# Side-chain replacements in a minibinder against HypA

The target was the hydrogenase maturation nickel metallochaperone HypA from a Chloroflexota bacterium.

Target sequence: MHEVALAQGILDVVLDVAGGREPRTVRVRAGELQSVTQDSLQFCFEMVAQDTPAAATRLEVEIIPGDALLIDAIELDDGWHFRPDLVNDEVAT

Starting binder sequence: SRRERLRRIKKRLMRYMFALLPYLRKYLRKRRSGGGEEEFLRELEENFSEEELERMIRELKELLPEMPPAERKVAEDFIELLELVRERARRRQ

All structures here were computed, and every change in binding is a prediction rather than a measurement.

## Around the target's F43 and N-terminal helix

The first trial made V74S in binder helix 4, and the modelled interaction became much weaker than in the starting design, which served as the baseline. Valine had packed against target F43 and C44, whereas the serine variant could not be placed reliably. A small polar side chain probably left this hydrophobic patch poorly covered.

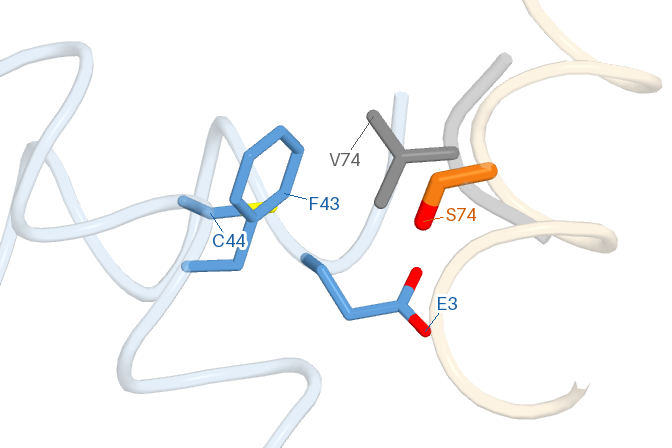
V74S overlaid on the baseline pose near target E3, F43 and C44, with the old side chain gray, the new one orange and target residues blue. In every panel, a dashed line is a polar contact in that particular model; the discussion ignores those that don't recur across predictions.

R29Q, in binder helix 1, left predicted binding essentially unchanged and was not kept. Neither arginine nor glutamine held a steady contact with the target, so removing the charge apparently cost little.

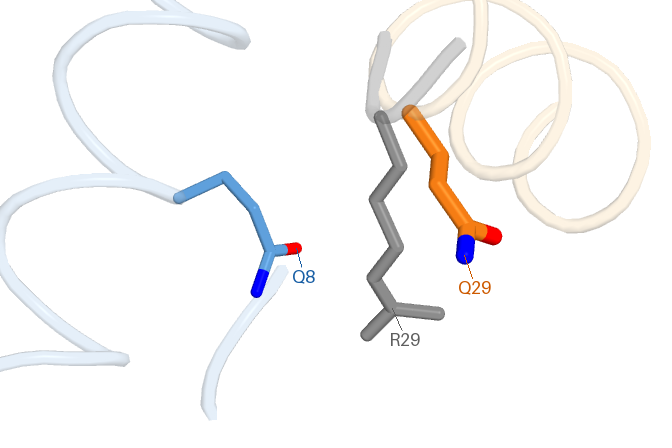
R29Q with target Q8.

With L81Q in helix 4, the modelled interface was about as good as before, and the baseline stood. Glutamine lay against target M1 as leucine had, while binder L28 added a contact with target V4. The methylene groups of glutamine may have supplied enough packing.

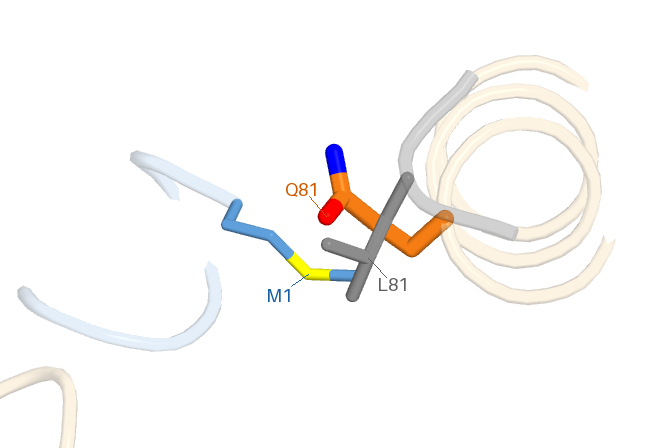
L81Q with target M1.

A70G, also in helix 4, was not expected to alter affinity and was set aside. Alanine had rested on target D39 and S40, which glycine only grazed. Its methyl group seemed to contribute little.

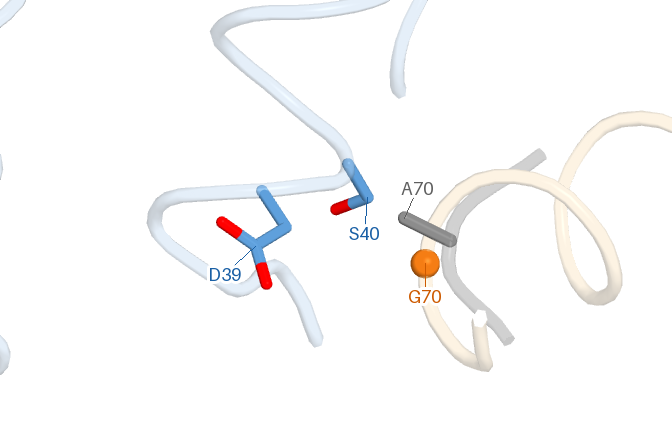
A70G with target D39 and S40.

The helix 4 replacement F78Y was predicted to bind about as well as the baseline, so phenylalanine stayed. Tyrosine preserved the packing on target M1 and also reached M47, but the extra contact brought no evident benefit.

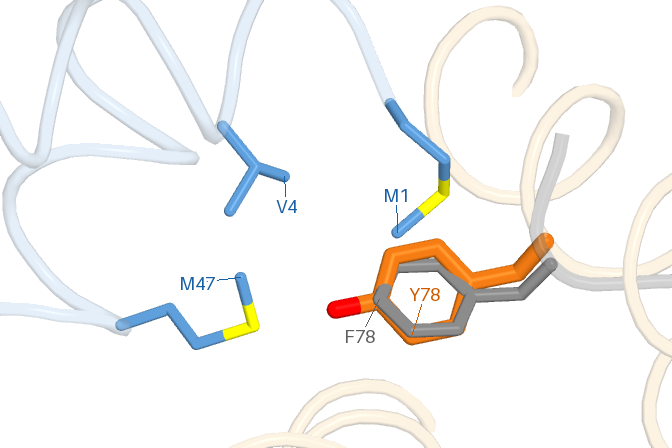
F78Y with target M1, V4 and M47.

L24K in helix 1 made the modelled interface deteriorate sharply and was dropped. Leucine had covered target M1 and V4, and with lysine no dependable binding arrangement emerged. The likely difficulty was placing a charge, which prefers water, against nonpolar side chains.

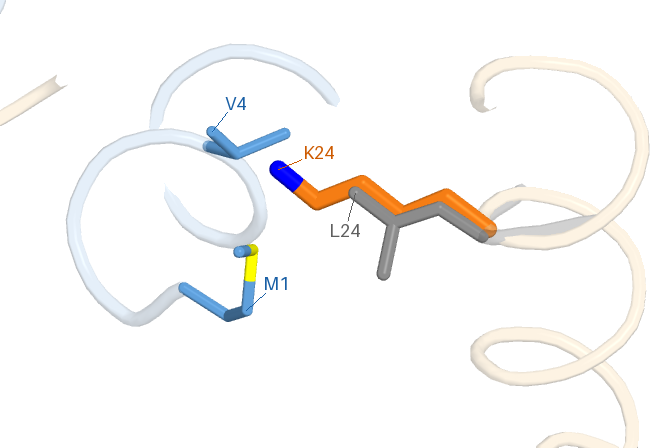
L24K overlaid on the baseline pose near target M1 and V4.

Next came D77H in helix 4, which was expected to reduce affinity greatly and was discarded. Aspartate had hydrogen-bonded to the backbone of target M1, despite lying near the like-charged target E3. The histidine variant's position on the target was uncertain. Losing that bond, or having to fit a ring there, may have outweighed any relief from repulsion.

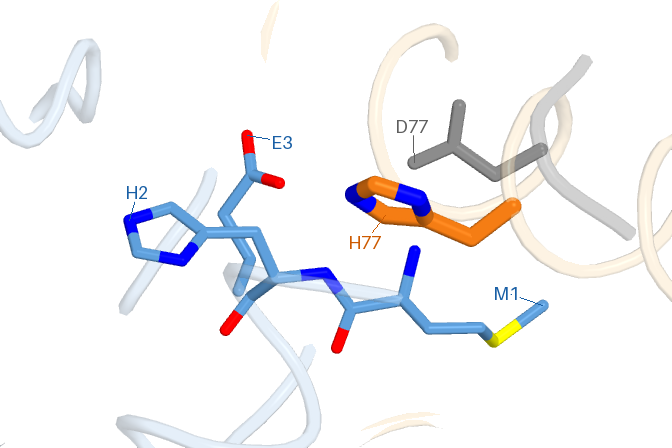
D77H overlaid on the baseline pose near target M1, H2 and E3.

## Binder helix 1 opposite target Q8 and F43–V48

The R25W variant was predicted to bind far more weakly and was not retained. Arginine had linked two target helices through hydrogen bonds to Q8 and the backbone of V48. Tryptophan, which yielded no trustworthy complex, is rigid and has only one side-chain donor, so it probably could not reproduce that bridge.

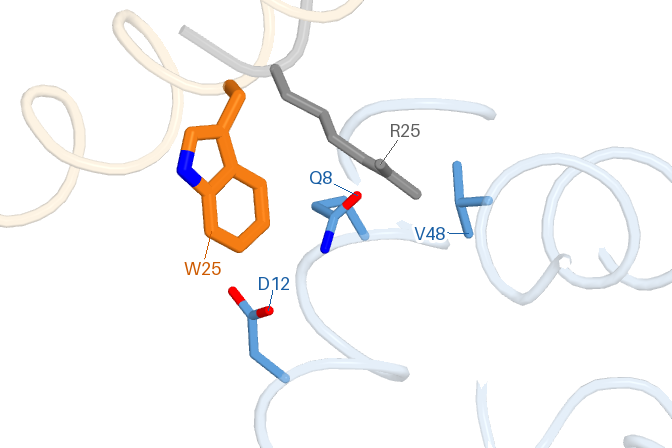
R25W with target Q8, D12 and V48.

R25Y also weakened the modelled interaction greatly, leaving the baseline in place. No convincing docking was found. Tyrosine can hydrogen-bond, but its lone hydroxyl was presumably a poor substitute for arginine's several donors.

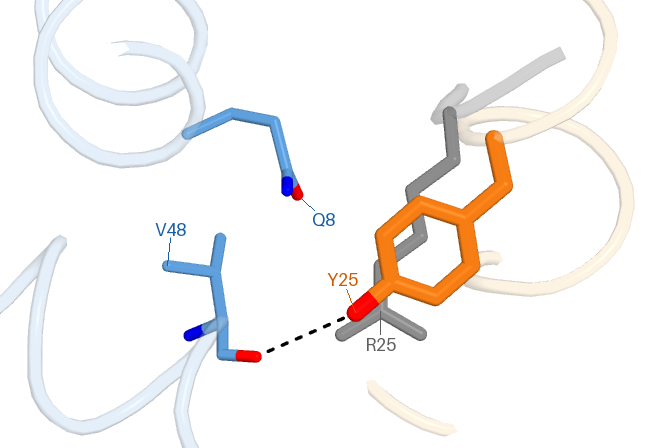
R25Y with target Q8 and V48.

For M14F, predicted affinity held steady, and methionine was kept. Phenylalanine maintained the packing against target F43, E46 and M47 and extended it to Q50. There was apparently room for a ring, but no reward for one.

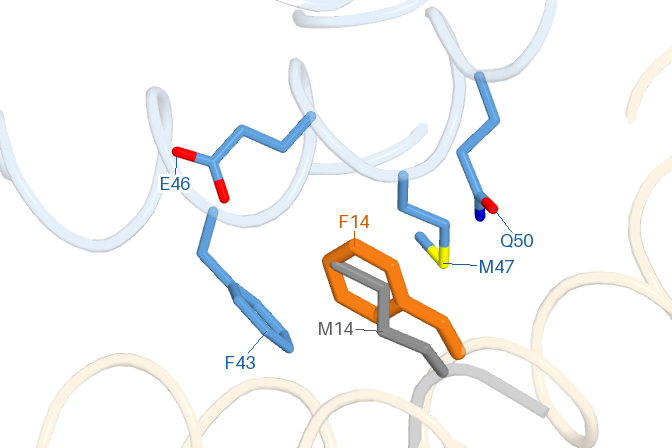
M14F with target F43, E46, M47 and Q50.

R25H was predicted to bind much worse and was dropped. The bonds to target Q8 and V48 again gave way to an unreliable model. With the tryptophan and tyrosine results, this suggested that the site depended on arginine's flexible reach and charged, donor-rich tip, a combination none of these rings offers.

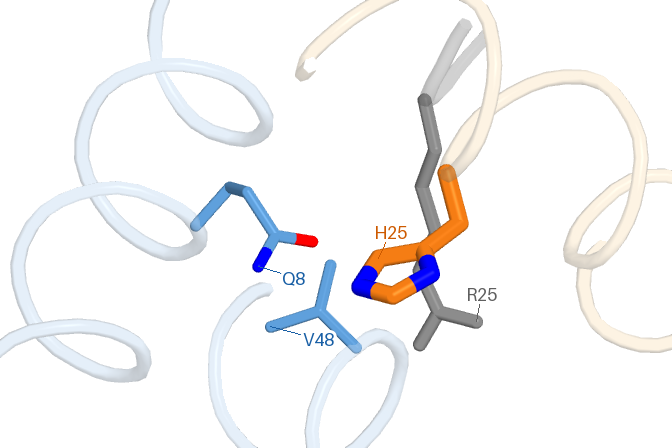
R25H with target Q8 and V48.

M14R made little difference to the modelled interaction and was not adopted. Arginine gave up packing on target F43, kept M47 and formed a salt bridge with E46. Elsewhere, binder R25 packed on target Q8, and binder R29 and R31 paired with target D12 and D89, respectively. These gains may have offset the lost packing, but more salt bridges did not mean better predicted binding.

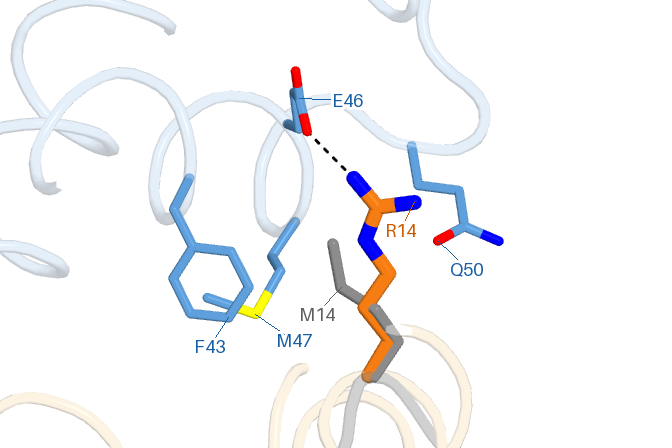
M14R with target F43, E46, M47 and Q50.

## Binder helix 1 opposite target M1–A5 and Q50–D51

With L28K, the modelled interface deteriorated severely, so leucine stayed. It had packed on target A5, whereas the lysine variant had no well-defined placement. Alanine's methyl group offers a charge no partner, which plausibly made lysine costly here.

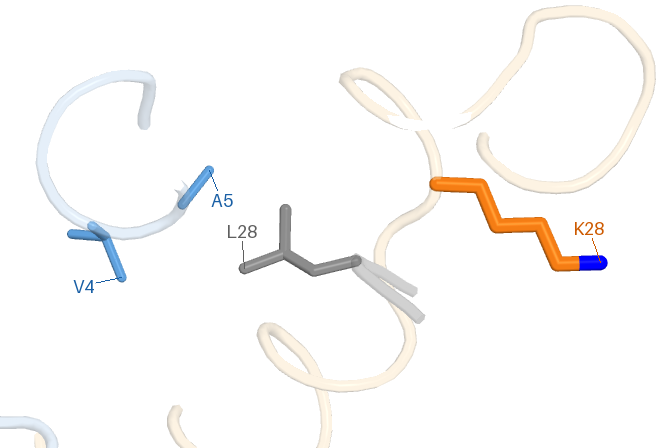
L28K overlaid on the baseline pose near target V4 and A5.

F18R was predicted to bind much more tightly and became the new baseline. Phenylalanine had packed against target M47 and Q50. Arginine kept the Q50 contact and formed a salt bridge with target D51, probably suiting this polar, acidic loop better than a nonpolar ring did.

Other contacts changed too. Binder M14 gained packing and a backbone hydrogen bond with target Q50, and binder L28 reached target V4. Meanwhile, binder M17 lost target F43, and binder L24 loosened from target M1 and V4. The salt bridge therefore may not have been the whole explanation.

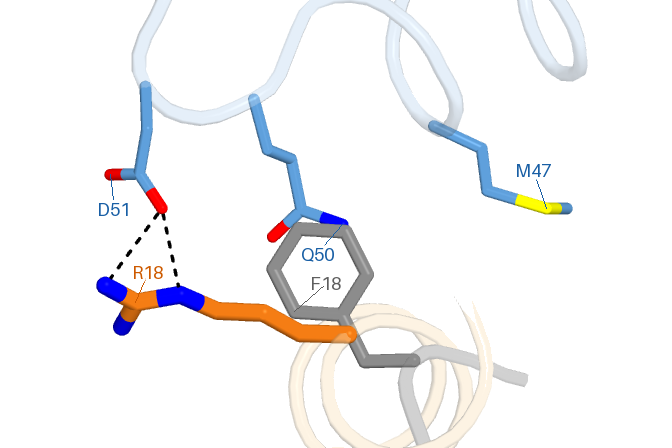
F18R with target M47, Q50 and D51.

Added to that baseline, L24F strengthened the modelled interaction further and was carried forward. Leucine had by then only brushed target M1 and V4, while phenylalanine packed on both and on A5. A larger nonpolar group seemed to fill this patch better, consistent with the earlier result for lysine.

The binder also shifted on the target. Its R18 gained packing on target M47 and hydrogen bonds to the M47 backbone and Q50, while the recently acquired contacts of binder M14 and L28 disappeared.

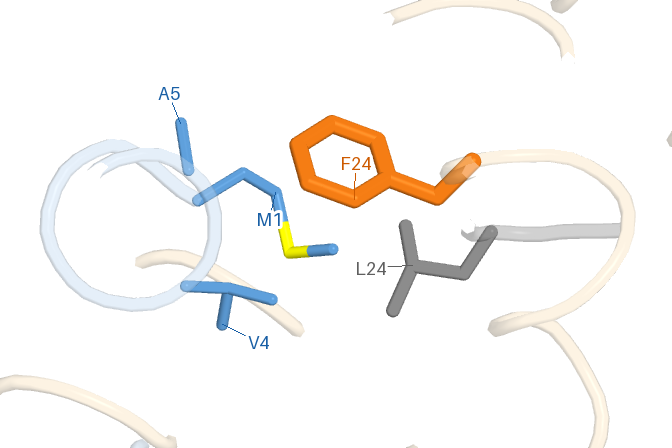
L24F with target M1, V4 and A5.

## Beside target F43 and the C-terminal tail

E71Q in helix 4 left the modelled interface neither better nor worse and was not kept. Glutamate and glutamine both packed on target F43, suggesting that shape mattered more here than charge.

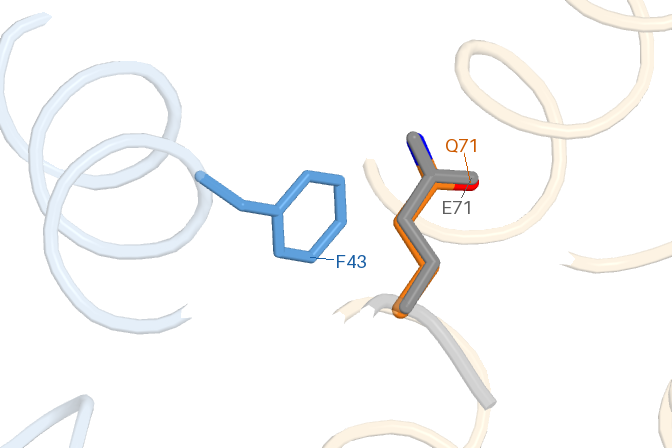
E71Q with target F43.

R31Q in helix 1 was expected to reduce affinity, so arginine remained. It had only skimmed target A5 and T93, and glutamine made similarly faint contact with target V91 and T93. These contacts did not explain the decline, although weaker long-range attraction to the acidic target was a possibility.

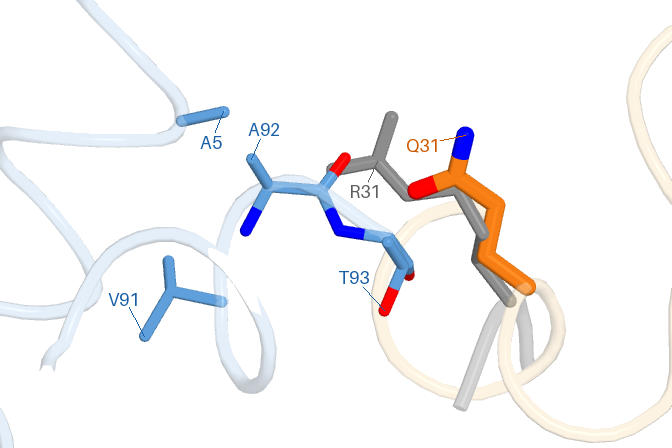
R31Q with target A5, V91, A92 and T93.

## The resulting interface

The best design overall carried F18R/L24F. It had a confidently modelled interface and was predicted to bind far better than the starting design.

Final binder sequence: SRRERLRRIKKRLMRYMRALLPYFRKYLRKRRSGGGEEEFLRELEENFSEEELERMIRELKELLPEMPPAERKVAEDFIELLELVRERARRRQ

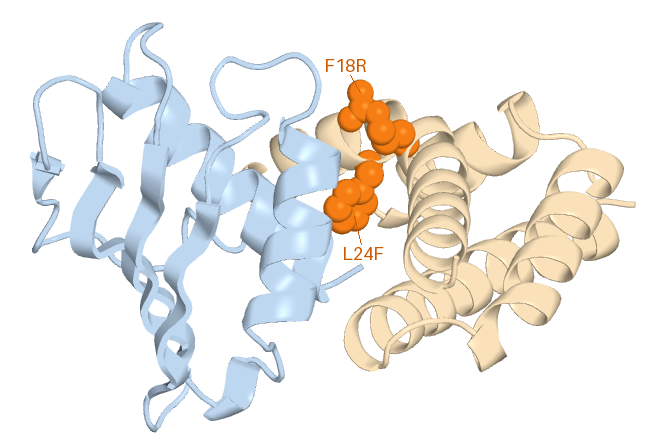
The whole final complex, with the target pale blue, the binder pale orange and the side chains that differ from the start as orange spheres.

The predictions favored nonpolar cover over two target patches. Binder V74 sat on target F43 and C44, with L13, M14, M17 and L21 covering the adjoining F43–V48 surface. At the target's N-terminus, binder F24 covered M1, V4 and A5, with L28 beside it. Serine at 74 and lysine at 24 or 28 were the replacements to avoid on these patches.

At the polar borders, the predictions favored arginine: binder R18 for target M47, Q50 and D51, and binder R25 for target Q8 and the V48 backbone, where all three rings tried fared badly. Binder K10, R32 and K73 formed salt bridges with target E46, D12 and E3, respectively, though these positions were never varied.

Binder R31 was preferred to glutamine and D77 to histidine, even though the D77 hydrogen bond was absent from the final model. Positions 14, 29, 70, 71, 78 and 81 tolerated the replacements tried, without a predicted gain. Overall, the predictions favored well-filled hydrophobic patches bordered by arginines able to reach the target's acidic side chains and hydrogen-bond acceptors.